# An antibody Fv against a Streptomyces fibronectin type-III domain-containing protein

Target sequence: MGSGVRTLRIAAVSAGLALTLGATAAPATAHTQRSTATTPARTAAAPAPTGLAYTYDAAGQTVTVTWNPQDPADTLTRNYRPGLCGPTPQDPCFIAPHVILGTSYSFKKAPGTAPAYIKIYAETATHTLTGSQTLTVTV

Starting Fv, with VH and VL each numbered sequentially: VH: QVQLQQWGAGLLKPSETLSLTCAVYGGSVSNQFSSWIRQPPGKGLEWIGEIFDSVNTGYNPSLKSRVTMSVDTSKNQFSLKVSSVTAADTAVYFCARRNRSNSAMDVWGKGTTVTVSS VL: QSVLTQPPSASGTPGQRVSISCSGSSSNIGAWPVWWYQQLPGTAPKLLIFDNNQRPSGVPDRFSGSKSGTSASLAISGLRSEDEADYYCAAFDLDRMGIVFGTGTKVTVL

Predicted starting complex, target first:
């Protein structure tokens, strides 16, 4: 796998000192009897990530976005990706290049800069993406 | 193994619309990051944008108002349009695929030279 | 103007080490992985380094990348005539909402 070295960042909650959180066949089948007139079965989509929140470490100028743990019933989510939306929260989002294996993501942001609009996308093994609600980050 | 083959009109007049197409071989265009990059003569690379699907796109802000990208899953192709071209849009245009694992553009087309007359 | 700044040129003799700097900001290199691309004359760019310092299969180990703060560096050790090319850094940039390329460095083998 190419860039599997992306480090998942788990930042301490900004309000807590040293608290590191821490406690029918699909078309891809190579079967010879495929009919092109039949609507293929839809690929199951992962549930959207929920519970987006952020904290800010002013000394490091670091935003940490967190979201709820993967529901044990969710057998589809394999990883997450951040999306940057804008310049308004209603504009389309660019899916940024990070693969996230946990439920936390950190990035640098100088105070007083324009708000960042963040989504978190759940990605399936077939690479279908399901985006969260948009989180507005102001620091 | 994935290969990209690109084509489109190479000579345009000002105000015309640039239209380029990129076909994907050895893989699917679906659920992939499909990118366009350009390089004016003797100059560096400029990212134009990328498309995953109709609701997940990113465009260079300096070009956003003039750029449209689309995916045709039935033909396994993706496309770029740049409206209202000027001489400043003269460049070699590359299609590329951004790898999901390393996030790099690791597969590139050979480029299409586009000249906009002054 | 340019978001990622590189020296316009670098040179060395065969066997020497050449380093190329890429100067960015907290909105790009300071927060996001760096890629490096090699462009031989008349060809499409080729991925050389991803995720700051990783080499794809087929890229010789004499190419190495590093990142410190808001700057990145590509090093070519054991310089060879086939390394004569243009080299571009790239990164995601939060302020531009997309990928940005460096200004490019022409490497000449003397």

All structures and changes in binding described here come from computation, not from measurement.

## The CDR-L3, CDR-H2 and CDR-H3 contacts

With the starting Fv as the template, what happens on mutating VH Arg98 to Val and VL Leu94 to Gln?

Prediction: The variant ranks about the same, so the template stays. VH Val98 loses arginine's hydrogen bond to the backbone of target Ile95. VL Gln94 trades contact with target Leu84 and Phe107 for a hydrogen bond to the backbone of target Lys108. The pose shifts, and the changes may offset each other.

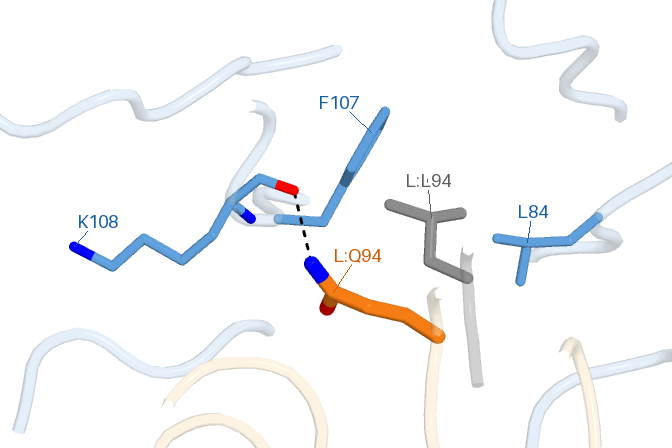
VL Leu94 to Gln near target Leu84, Phe107 and Lys108, with the old side chain gray, the new one orange and target residues blue. Here and below, any dashes link polar atoms that lie close in one sampled model; the text follows the consensus of the predictions, so the two can differ.

What does VH Val55 to Phe do?

Prediction: Modelled binding is reduced, and valine stays. Valine only grazes target Pro92 and Cys93. A ring may be too bulky here, but the variant has no reliable pose to confirm that.

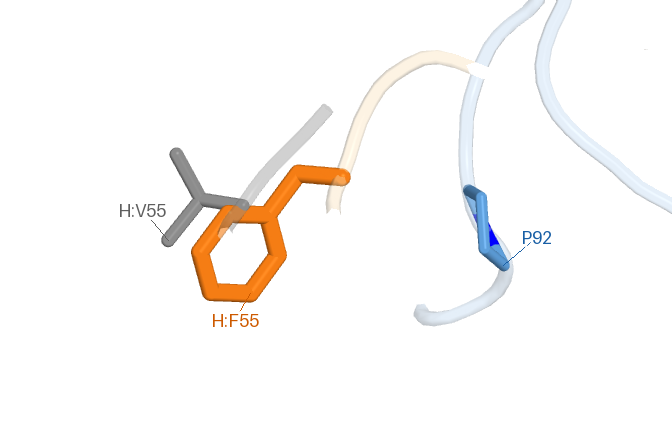
VH Val55 to Phe beside target Pro92.

How do VH Ser101 to Arg, VL Gly30 to Asp and VL Leu94 to Arg fare together?

Prediction: Computed binding is essentially unchanged, and none is kept. VL Asp30 forms a salt bridge with target Lys108, while VL Arg94 hydrogen-bonds to that lysine's backbone and preserves leucine's contacts. VH position 101 remains unengaged. Lost packing, of VH Asn56 against target Tyr121 and VL Ala31 against target Lys108, may cancel any benefit.

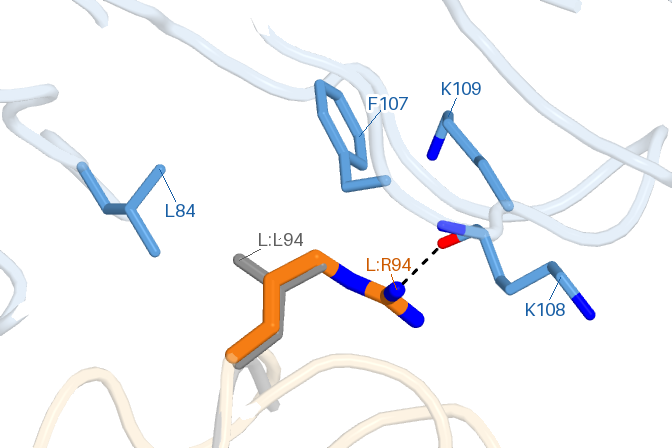
VL Leu94 to Arg near target Leu84, Phe107 and Lys108, with the old binder laid onto the new pose.

What follows from VH Phe52 to Tyr, VH Ser103 to Phe and VL Met97 to Ile?

Prediction: A large predicted gain makes this variant the template. VH Tyr52 still rests against target Leu129 and adds a hydrogen bond to the backbone of target His127. VH Phe103 gives up serine's hydrogen bond to target Pro97 but covers the whole stretch from Pro97 to Val99. VL Ile97 meets target Leu84 and Gly86, as methionine does. The added hydroxyl and broader nonpolar coverage plausibly help, though no mutation is tested alone.

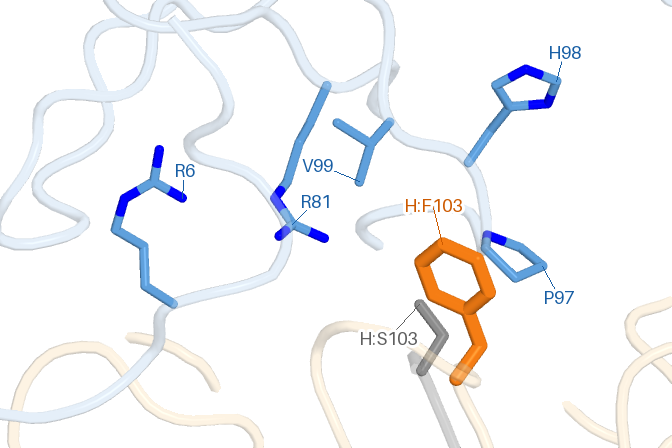
VH Ser103 to Phe with target Pro97, His98 and Val99.

Where does a variant with VH Tyr52 to Met and VH Thr57 to Trp rank?

Prediction: It ranks far lower and is set aside. In the template, VH Tyr52 bonds to target His127, and VH Thr57 pairs backbone to backbone with target Cys93. Methionine lacks the hydroxyl and tryptophan might crowd the pairing, but without a dependable pose both explanations are tentative.

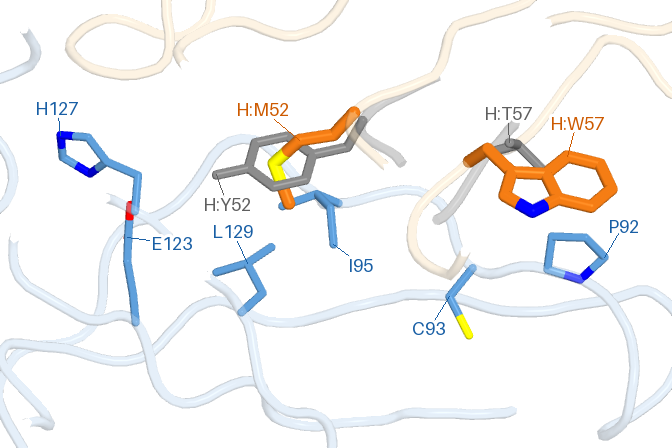
VH Thr57 to Trp and VH Tyr52 to Met, laid onto the earlier design's pose near target Cys93, His127 and Leu129.

What is the effect of VH Phe33 to Ile with VH Asn56 to Asp?

Prediction: The pair is computed to be strongly unfavorable and is dropped. Both original residues touch target Ile95, and the asparagine also hydrogen-bonds to target Tyr121. Removing a ring or placing a charge beside nonpolar Ile95 could be costly, although the variant cannot be placed with confidence.

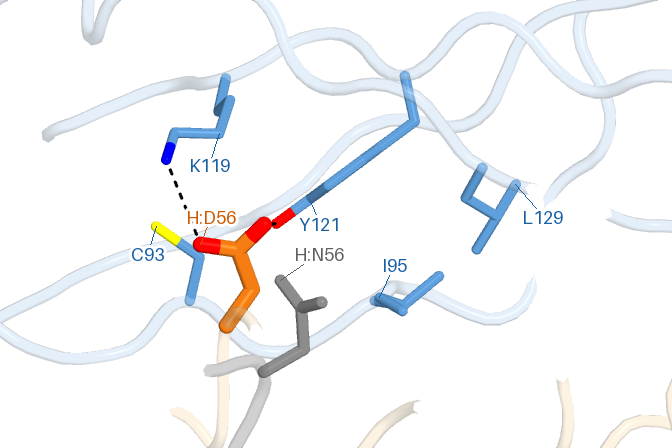
VH Asn56 to Asp near target Cys93, Ile95 and Tyr121.

## Around target Leu84 and the Cys93 to Ile95 strand

How do VH Ser101 to Asp and VL Leu94 to Ile compare with the template?

Prediction: The variant outperforms it in silico, and both mutations carry forward. VH position 101 still makes no lasting contact, and VL Ile94 touches target Leu84 and Phe107 just as leucine does, so local contacts do not explain the gain. It may be indirect, since hydrogen bonds appear from VH Asn56 and Thr57 to the target backbone at Cys93 and Phe94, respectively.

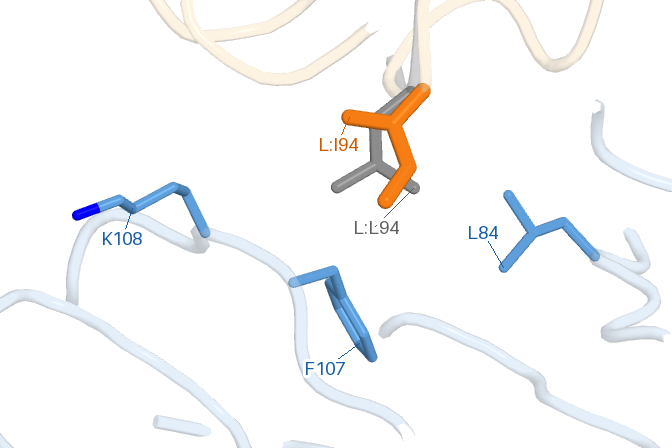
VL Leu94 to Ile with target Leu84, Phe107 and Lys108.

What comes of mutating VH Gly58 to Gln?

Prediction: Modelled binding is sharply reduced, so glycine stays. Glutamine lies against target Phe94, which glycine only brushes, but VH Asn56 and Thr57 lose their hydrogen bonds to the backbone of target Cys93 and Phe94. Having no side chain probably lets glycine bring CDR-H2 close enough to pair with this strand.

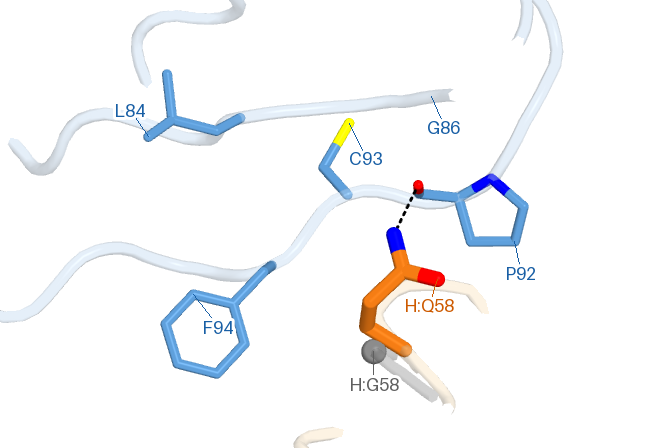
VH Gly58 to Gln beside target Pro92, Cys93 and Phe94.

How does VL Ile97 to Val fare?

Prediction: The predicted loss is large, and isoleucine remains. Valine keeps contact with target Leu84 but touches Cys85 in place of Gly86, while VH Asn56 loses its bond to target Cys93. The shorter side chain may fill this site less well, though the contact changes are modest for so large an effect.

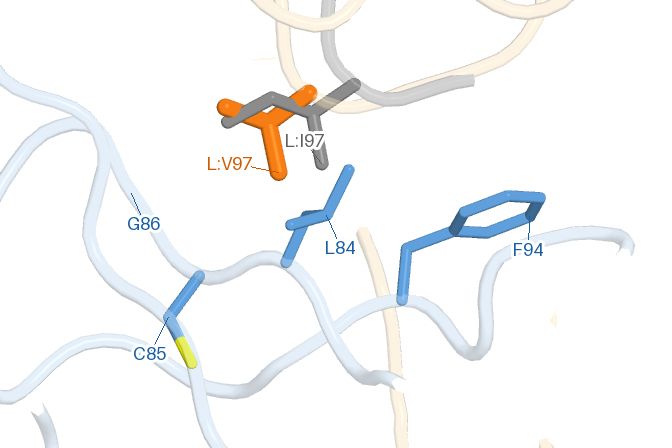
VL Ile97 to Val among target Leu84, Cys85, Gly86 and Phe94.

What about VH Asn56 to Ala?

Prediction: Computed binding is improved, and alanine joins the template. It keeps contact with target Ile95 while giving up hydrogen bonds to target Cys93 and Tyr121. VH Val55 now settles against that tyrosine, and VH Asn31 gains a hydrogen bond to target Thr128. Burying a polar amide means stripping away its water, so a small nonpolar group may suit this spot better.

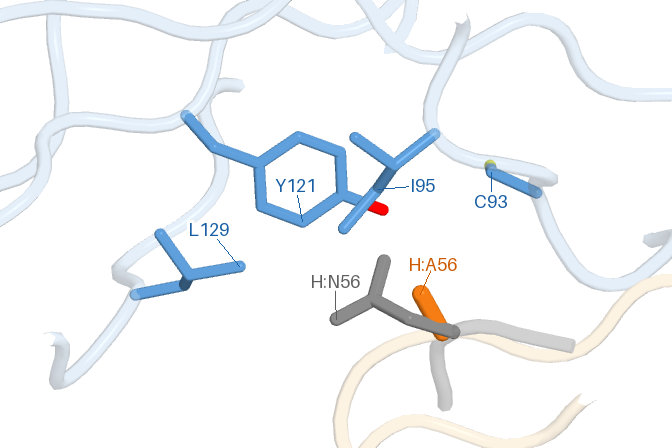
VH Asn56 to Ala with target Cys93, Ile95, Tyr121 and Leu129.

## Around target Pro97 and His127

What results from VL Trp32 to Tyr plus VL Gln54 to Lys?

Prediction: The ranking hardly moves, and the template holds. Tryptophan sits against target Ala96 and Pro97, whereas tyrosine only skims target Tyr105 and Phe107. VL position 54 has no persistent contact either way. This suggests that the tryptophan's packing is dispensable.

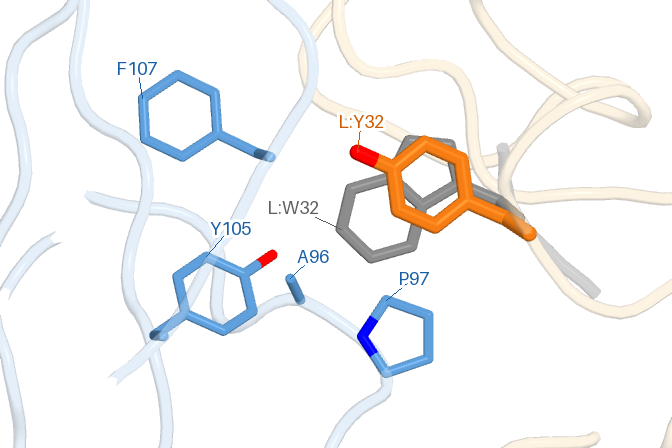
VL Trp32 to Tyr near target Ala96, Pro97, Tyr105 and Phe107.

How does a variant combining VH Phe33 to Leu, VH Arg100 to Gln and VH Asn102 to Ser perform?

Prediction: It underperforms by a wide margin in silico and is discarded. VH Leu33 scarcely reaches target Ile95, where the ring rests in the template. VH Gln100 still touches target His127 but loses the salt bridge to target Glu123 and the backbone's hydrogen bond to target Arg81. VH position 102 stays unengaged, and the pose shifts. Either the lost packing or the lost charge could be responsible.

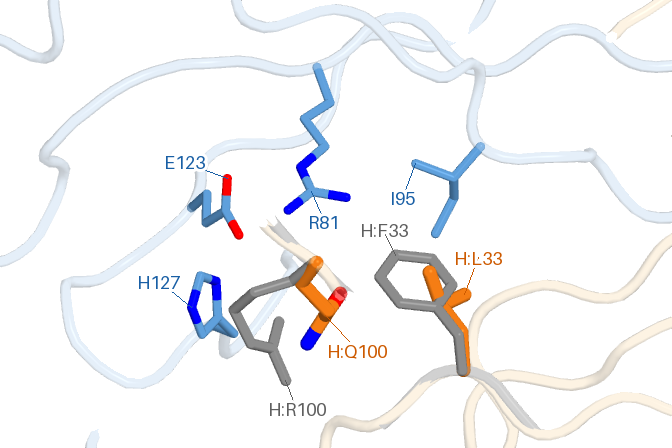
VH Arg100 to Gln and VH Phe33 to Leu near target Arg81, Ile95, Glu123 and His127, with the old binder laid onto the new pose.

What do VH Asn31 to Glu, VH Asp101 to Met and VH Asn102 to Thr do together?

Prediction: They are computed to be unfavorable and are not kept. VH Glu31 stays against target His127 but lacks asparagine's hydrogen bonds to target Thr126 and Thr128. VH Tyr52 also switches its hydrogen bond from target His127 to Glu123. VH Met101 reaches target Val99, while VH Thr102 finds no steady partner. Disturbing the bonds around His127 may outweigh the new contacts.

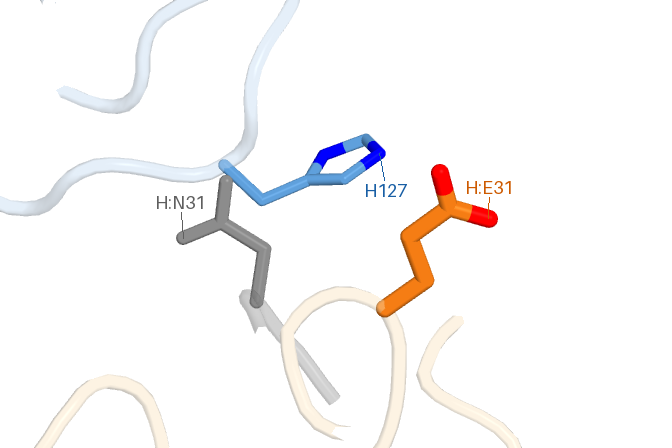
VH Asn31 to Glu beside target His127, with the old binder laid onto the new pose.

Where do VH Thr57 to Val, VL Trp32 to Ile and VL Pro33 to Ser leave the design?

Prediction: It ranks level with the template, which is retained. VH Val57 preserves the backbone pairing with target Cys93 and adds contact with target Pro92, so threonine's hydroxyl appears unnecessary. VL Ile32 touches target Pro97 and His98 instead of Ala96 and Pro97, and VL Ser33 loses only a glancing contact with Pro97.

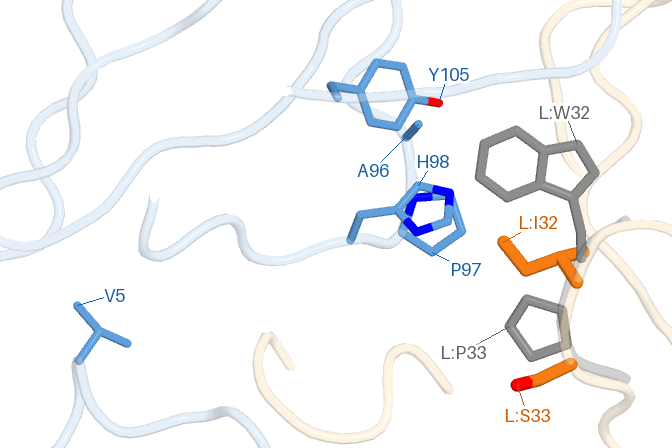
VL Trp32 to Ile and VL Pro33 to Ser with target Ala96, Pro97 and His98.

What is expected from VH Phe103 to Thr, VL Ile97 to Phe and VL Gly98 to Ile?

Prediction: A large predicted loss leaves the template in place. VH Thr103 retains target Pro97 but lets go of His98 and Val99. VL Phe97 spreads across target Leu84 to Pro87, and VL Ile98 loses glycine's faint contact with target Phe94. The Fv adopts a different pose, perhaps because CDR-L3 gains bulk while CDR-H3 loses coverage.

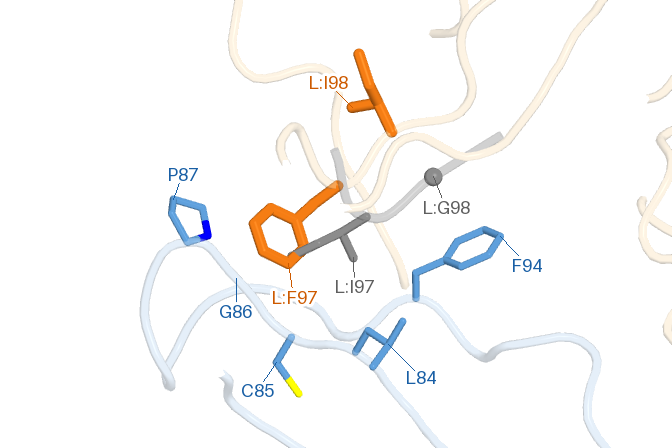
VL Ile97 to Phe and VL Gly98 to Ile near target Leu84, Gly86, Pro87 and Phe94.

How do VH Val55 to Leu and VH Arg100 to Gln rank as a pair?

Prediction: They rank far lower, and neither is adopted. VH Leu55 contacts target Leu129 instead of Tyr121. VH Gln100 replaces a close approach of like charges with a hydrogen bond to target Arg81, yet forfeits the salt bridge to target Glu123. Both variants carrying this glutamine show large predicted losses, which implicates the bridge without isolating it.

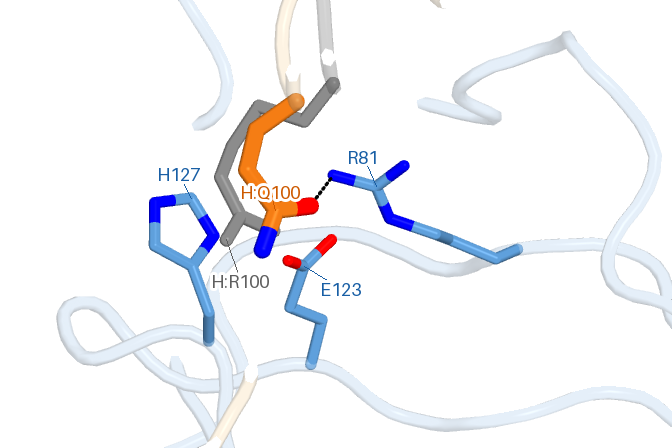
VH Arg100 to Gln with target Arg81, Glu123 and His127.

## The whole interface

The best design is the template carrying VH Tyr52, Ala56, Asp101 and Phe103 with VL Ile94 and Ile97. It ranks far above the start, and its interface is modelled with confidence.

Its sequence: VH: QVQLQQWGAGLLKPSETLSLTCAVYGGSVSNQFSSWIRQPPGKGLEWIGEIYDSVATGYNPSLKSRVTMSVDTSKNQFSLKVSSVTAADTAVYFCARRNRDNFAMDVWGKGTTVTVSS VL: QSVLTQPPSASGTPGQRVSISCSGSSSNIGAWPVWWYQQLPGTAPKLLIFDNNQRPSGVPDRFSGSKSGTSASLAISGLRSEDEADYYCAAFDIDRIGIVFGTGTKVTVL

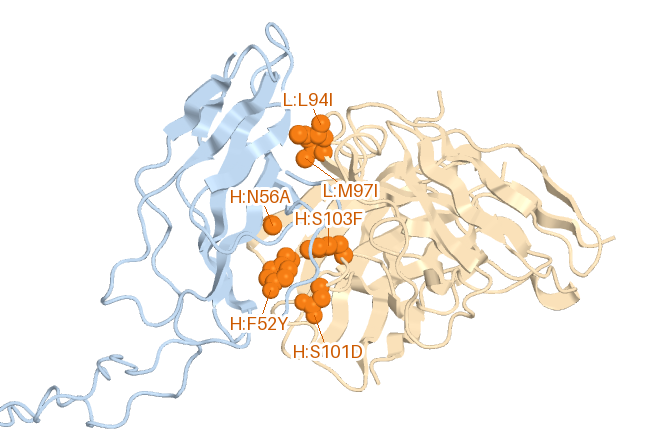
The final complex, with the target pale blue, the binder pale orange and side chains that differ from the start as orange spheres.

The predictions favor nonpolar coverage of target Leu84 and the stretch from Phe94 to Val99. Rings at VH Phe33, VH Phe103 and VL Phe92 supply much of it, and VL position 97 prefers isoleucine to valine. Beside the target's Cys93 strand, they favor a compact CDR-H2: VH Val55, Ala56 and Gly58, with position 57 pairing through its backbone. Around target Glu123 and His127 they favor polar partners, namely the amide of VH Asn31, the hydroxyl of VH Tyr52 and the positive charge of VH Arg100, though this evidence comes from combined mutations.

VL positions 32 and 94 appear tolerant of varied side chains. The predictions argue against bulk at VH positions 55 and 58 and, less certainly, against a negative charge at VH position 56 or removing the rings at VH positions 33, 52 and 103. They also disfavor adding a side-chain contact at the cost of backbone pairing with the target strand.